The target is a SAV-6107-like HEPN domain-containing protein from Actinomycetes.

Target sequence: MSATAVLDLLDRSRESLIDARHETTVDRRYQIAHLAALRAGAAVLAARSRPSARVRGMVTVWDLVPALAPELAEWSAVFARCASRRGRVSAREADDLLRDAERFLELVAHSLTR

Starting antibody Fv, numbered sequentially along its heavy (H:) and light (L:) chains: VH: QVQLTESGPGLVAPSQSLSITCTVSGFSLTSYSVHWVRQPPGKGLEWLVVIWGIGLTDYNSALKSRLSISKDNSKSQVFLKMNSLQTDDTAMYYCARGYVMDYWGQGTTLTVSS VL: DIELTQSPATLSVTPGDSVSLSCRASQSVSSRLHWYQQKSHESPRLLIKYADELESGIPSRFSGSGSGTDFTLSINSVETEDFGMYFCQQASGYPYTFGGGTKLEIK

All structures and binding effects described here are predicted by computation, and none has been measured.

## Mutant 1: H:Y99R

H:Y99R, in CDR-H3, leaves predicted binding about the same. Like the tyrosine, arginine lies against target Trp75 and Val78 and makes a backbone hydrogen bond to Glu74. It also leans on Glu74 and turns the hydrogen bond with Asp100 into a salt bridge, while L:Ser92 loses its backbone hydrogen bond to target Arg99. These changes may offset each other. The starting design remains the reference.

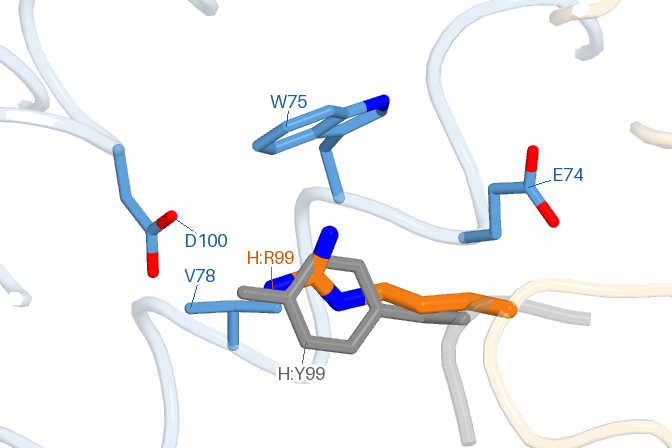
H:Y99R beside target Glu74, Trp75, Val78 and Asp100, with the old side chain in gray, the new one in orange and target residues in blue. Here and below, any dashes link polar atoms that lie close in one sampled model; the text follows the consensus of the predictions, so the two can differ.

## Mutant 2: H:S33N

The CDR-H1 mutation H:S33N is predicted to destabilize the complex severely. In the reference, H:Ser33 holds target Glu74 through both backbone and side-chain hydrogen bonds. Asparagine can also donate hydrogen bonds, but its bulkier amide may not suit the same spacing. The mutant cannot be placed reliably on the target, so its contacts are unknown, and it is dropped.

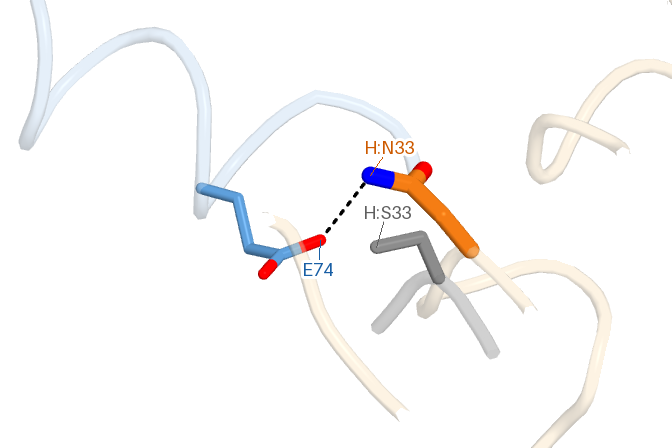
H:S33N with target Glu74.

## Mutant 3: H:W52H

With H:W52H in CDR-H2, the modelled interaction gets much weaker. H:Trp52 rests against target Glu74 and Trp75, and the smaller, more polar histidine ring probably cannot cover that surface. No dependable binding arrangement emerges to confirm this. Tryptophan stays.

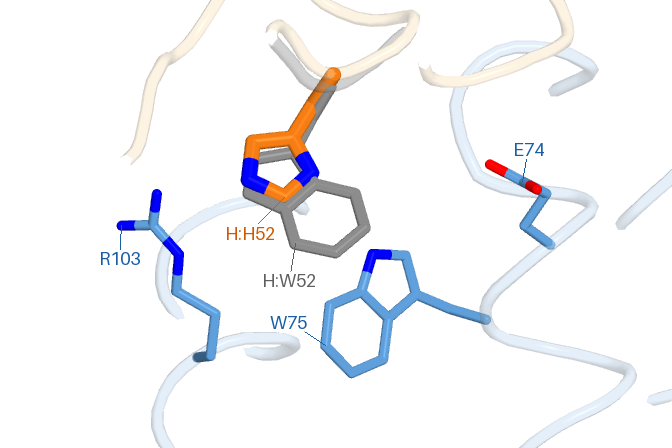
H:W52H with target Glu74, Trp75 and Arg103.

## Mutant 4: H:T30I and H:Y99R

Combining H:T30I in CDR-H1 with H:Y99R is predicted to stabilize the complex. H:Thr30 only grazes target Pro70 and Glu71, whereas the more hydrophobic isoleucine settles against Glu71. H:Arg99 again keeps the tyrosine's contacts with Glu74, Trp75 and Val78 and forms a salt bridge with Asp100. Elsewhere, packing is lost between H:Trp52 and target Glu74 and between H:Leu56 and target Arg103.

Since H:Y99R alone is neutral, the gain probably comes from the isoleucine, either by itself or together with the arginine. The double mutant becomes the reference.

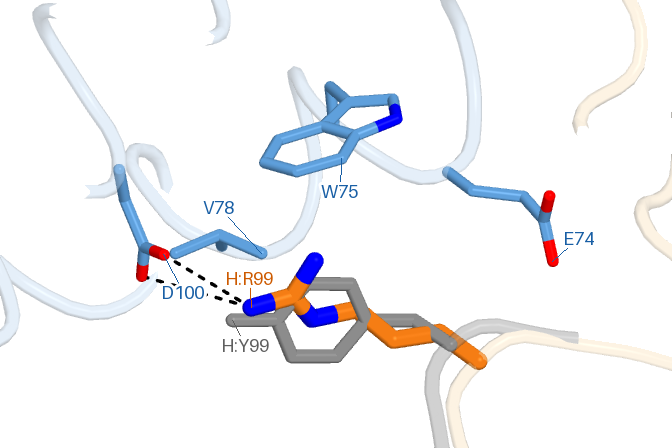
The H:Y99R mutation of the pair, with target Glu74, Trp75, Val78 and Asp100.

## Mutant 5: H:S33A

The H:S33A mutant is predicted to bind far more weakly and has no trustworthy pose. Alanine removes only the hydroxyl that bonds to target Glu74, so crowding is an unlikely cause. Together with the asparagine result, this suggests that the site needs a hydrogen-bond donor of serine's size and reach. Serine is retained.

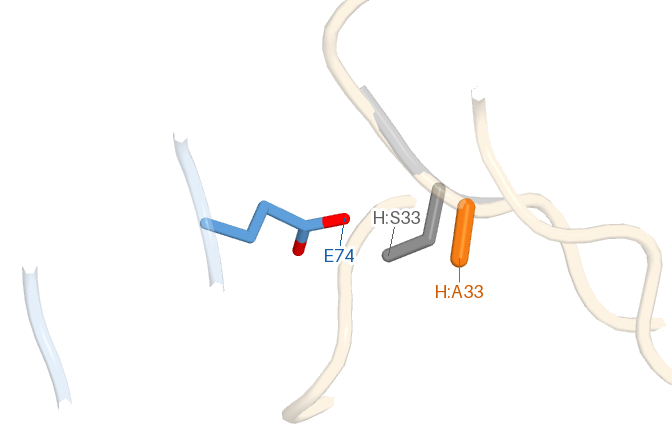
H:S33A with target Glu74.

## Mutant 6: L:S30F

In CDR-L1, L:S30F is predicted to destabilize the complex greatly. L:Ser30 sits against a charged helical patch of the target, touching Glu93 and hydrogen bonding to Asp96. Phenylalanine cannot make that bond and would push a large nonpolar ring among charged side chains. Either could explain the loss, but the mutant's placement is too uncertain to tell. The reference is unchanged.

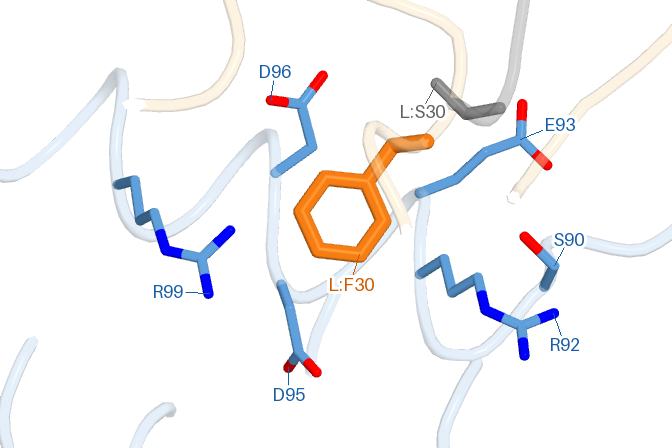
L:S30F with target Ser90, Arg92, Glu93, Asp95, Asp96 and Arg99.

## Mutant 7: H:T57V

After H:T57V in CDR-H2, the modelled interaction is essentially unchanged. H:Thr57 has only marginal contact with target Arg103 in the current reference, and valine makes a backbone hydrogen bond to it. Threonine makes the same bond in the starting design, so it seems to depend on loop position more than on the side chain. The mutation is not kept.

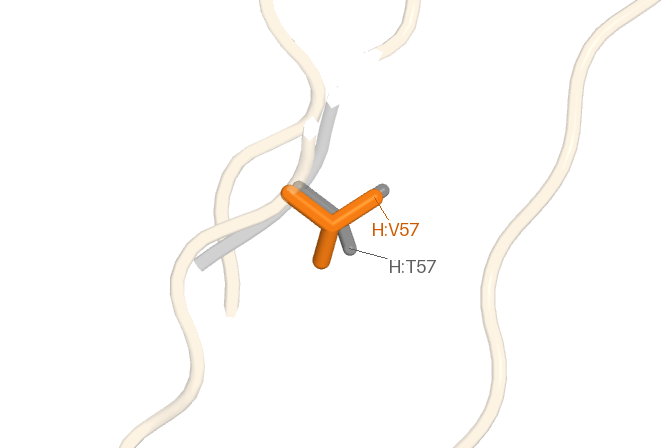
H:T57V, with no target residue near enough to be drawn.

## Mutant 8: H:Y32K

The modelled interaction gets stronger with H:Y32K in CDR-H1. The tyrosine hardly reaches target Glu74, while lysine lies against it, and neighbouring H:Ser31 gains contact with target Pro70. A flexible, positive side chain plausibly suits this acidic patch and lets the loop sit closer, although no salt bridge appears. This mutant is the new reference.

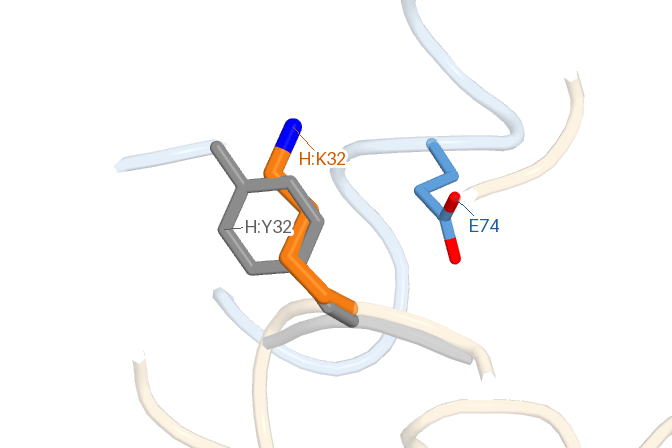
H:Y32K with target Glu74.

## Mutant 9: H:I30T and H:R99T

A mutant carrying both the reversion H:I30T and H:R99T is predicted to bind more weakly. Back as threonine, H:30 gives up its packing against target Glu71 and merely brushes it and Pro70. H:Thr99 keeps the backbone hydrogen bond to target Glu74 and adds a side-chain one, but it no longer covers Trp75 and Val78 or pairs with Asp100. Both positions lose packing, and their shares of the decline cannot be separated. H:Ile30 and H:Arg99 stay.

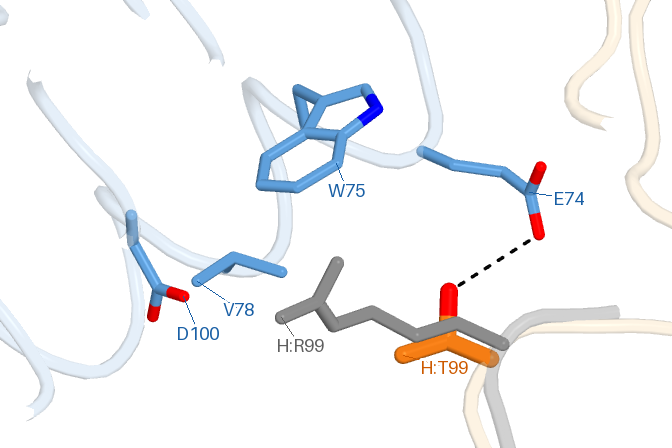
The H:R99T mutation of the pair, with target Glu74, Trp75, Val78 and Asp100.

## Mutant 10: H:G53H

H:G53H, in CDR-H2, makes the modelled interaction far weaker. H:Gly53 lies at the edge of contact with target Glu71. Histidine may find no room against that target loop, or it may disturb a backbone shape that glycine allows. Without a reliable structure for the mutant, both remain inferences. Glycine is kept.

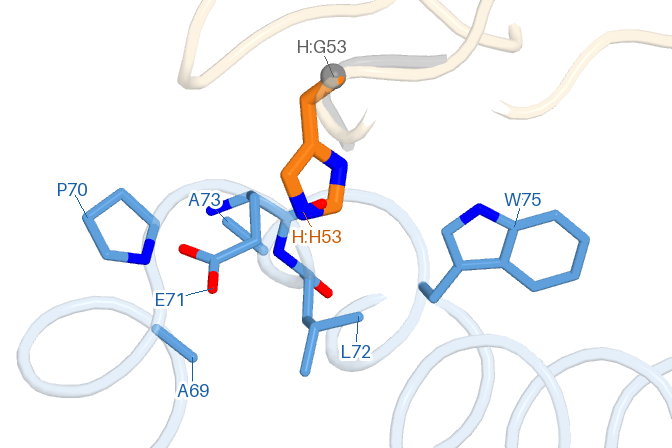
H:G53H laid onto the reference pose, with target Ala69, Pro70, Glu71, Leu72, Ala73 and Trp75.

## Mutant 11: L:Y96R

L:Y96R, in CDR-L3, is predicted to stabilize the complex. Neither tyrosine nor arginine touches the target consistently here. The visible change is elsewhere, as L:Arg32 regains the packing against target Asp96 that it has in the starting design. The effect may be indirect, and the contacts do not establish its cause. The mutation is carried into the reference.

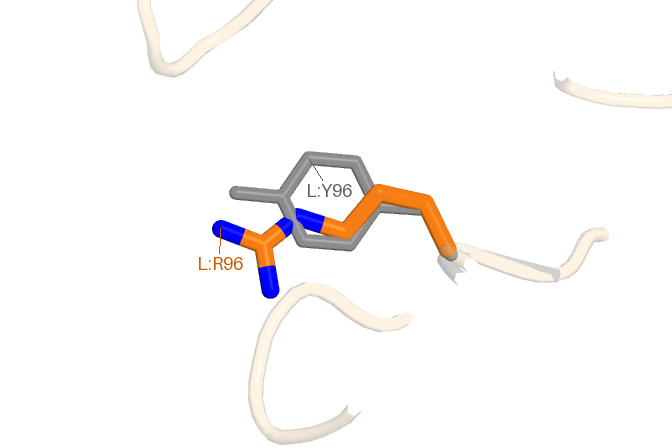
L:Y96R, with no target residue within drawing range.

## Mutant 12: H:S31D

With H:S31D in CDR-H1, the antibody is predicted to bind more weakly. H:Ser31 rests against target Pro70, whereas aspartate only skims Pro70 and Glu74. Besides losing that fit, the mutation brings a negative charge toward target Glu71 and Glu74, which probably repel it. The reference keeps serine.

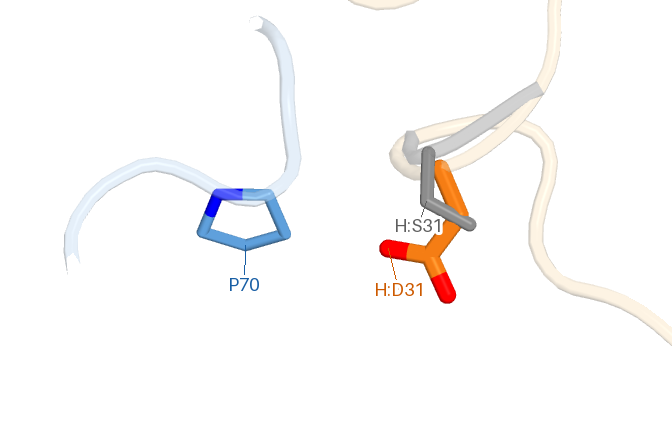
H:S31D with target Pro70.

## Mutant 13: H:S33F

H:S33F is predicted to destabilize the complex sharply, and no credible bound pose is found. Phenylalanine removes the hydroxyl that bonds to target Glu74 and adds a ring that probably crowds the site. Smaller, larger polar and aromatic replacements all give large predicted losses, consistent with a precise hydrogen-bonding role for H:Ser33, which stays.

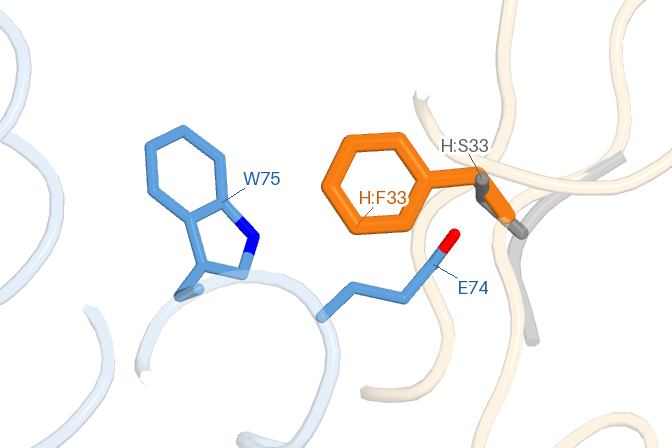
H:S33F laid onto the reference pose, with target Glu74 and Trp75.

## Mutant 14: H:I54V

The CDR-H2 mutant H:I54V is predicted to bind much more tightly. Isoleucine contacts target Glu71, Leu107, His110 and Ser111. Valine gives up Ser111 but keeps the others, reaches Leu72, and forms backbone hydrogen bonds to His110 and Arg114. Nearby, H:Trp52 gains packing against target Leu107, and H:Arg99 against target Trp75.

Valine is still branched and hydrophobic but is one carbon smaller. This probably lets the loop seat more deeply between the target's Glu71 loop and Leu107 helix, bringing hydrogen-bond partners into range. The mutant becomes the reference.

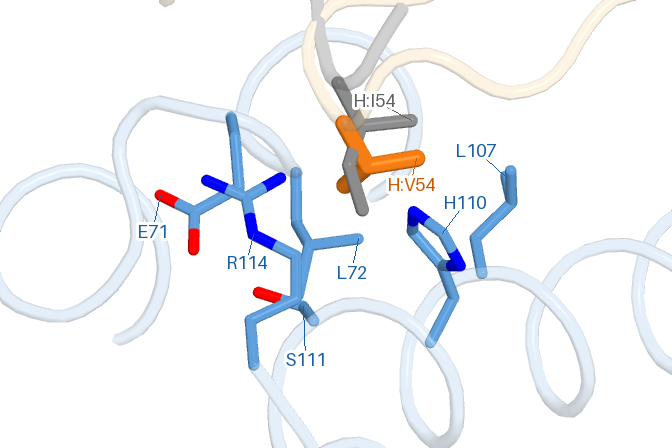
H:I54V with target Glu71, Leu72, Leu107, His110, Ser111 and Arg114.

## Mutant 15: H:T57D

H:T57D has no appreciable effect on the predicted stability of the complex. Threonine and aspartate both make the backbone hydrogen bond to target Arg103, and the added negative charge forms no salt bridge with it. H:Trp52 loses contact with target Leu107 and H:Val54 loses its bond to target Arg114, at no clear net cost. As with valine, the side chain here seems to matter little. Threonine remains.

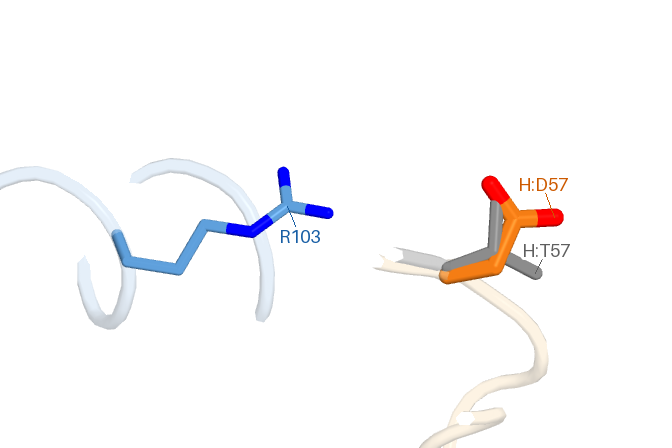
H:T57D with target Arg103.

## Mutant 16: H:R99W

The H:R99W mutant is predicted to bind about as tightly as the reference. Tryptophan preserves the backbone hydrogen bond to target Glu74 and the packing against Trp75 and Val78, but gives up the Asp100 salt bridge. Target Arg99 gains a backbone hydrogen bond with L:Ser92 yet comes close to the like-charged L:Arg32, and H:Trp52 loses contact with target Leu107.

Tyrosine, arginine and tryptophan thus perform similarly at H:99, suggesting that their shared packing matters more than charge. The mutation is not adopted.

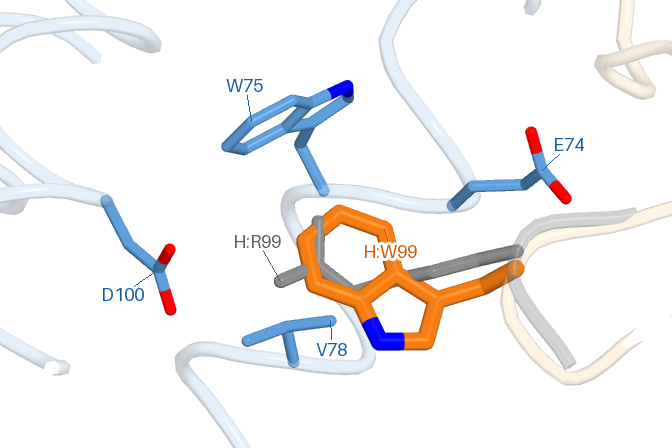
H:R99W with target Glu74, Trp75, Val78 and Asp100.

## Final design and target preferences

The best design is mutant 14, which carries H:T30I, H:Y32K, H:I54V, H:Y99R and L:Y96R. It is predicted to bind much more tightly than the starting antibody, and its interface is modelled with confidence.

Final sequence: VH: QVQLTESGPGLVAPSQSLSITCTVSGFSLISKSVHWVRQPPGKGLEWLVVIWGVGLTDYNSALKSRLSISKDNSKSQVFLKMNSLQTDDTAMYYCARGRVMDYWGQGTTLTVSS VL: DIELTQSPATLSVTPGDSVSLSCRASQSVSSRLHWYQQKSHESPRLLIKYADELESGIPSRFSGSGSGTDFTLSINSVETEDFGMYFCQQASGYPRTFGGGTKLEIK

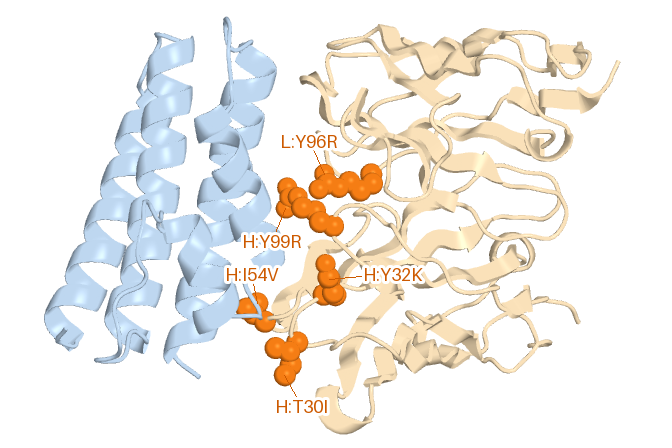
The final complex, with the target in pale blue, the binder in pale orange and the side chains that differ from the start as orange spheres.

Around target Pro70, Glu71 and Glu74, the predictions favor a close-fitting CDR-H1, with hydrophobic isoleucine at H:30, serine at H:31, lysine at H:32 and, above all, serine at H:33 to bond with Glu74. Toward target Trp75, Leu107 and His110, they favor tryptophan at H:52, glycine at H:53 and the compact valine at H:54. H:99 appears to need a long or aromatic side chain covering target Trp75 and Val78, with the Asp100 salt bridge optional. H:57 tolerates valine and aspartate, probably because it meets target Arg103 through the backbone.

The light chain meets charged helical surfaces with polar residues. L:Ser30 bonds to target Asp96, and arginine is favored at L:96 for reasons that remain unclear. Other contacts persist but are untested by mutation: L:Gln27, L:Ser28 and L:Ser92 hydrogen bond to target Arg92, while L:Arg32, L:Glu53 and H:Asp58 form salt bridges with target Asp100, Arg81 and Arg103, respectively.

The predictions argue against replacing H:Ser33, shrinking H:Trp52, adding bulk at H:53 or L:30, and placing a negative charge at H:31. Overall, they favor keeping the small hydrogen-bonding residues in place and refining the fit of the side chains around them.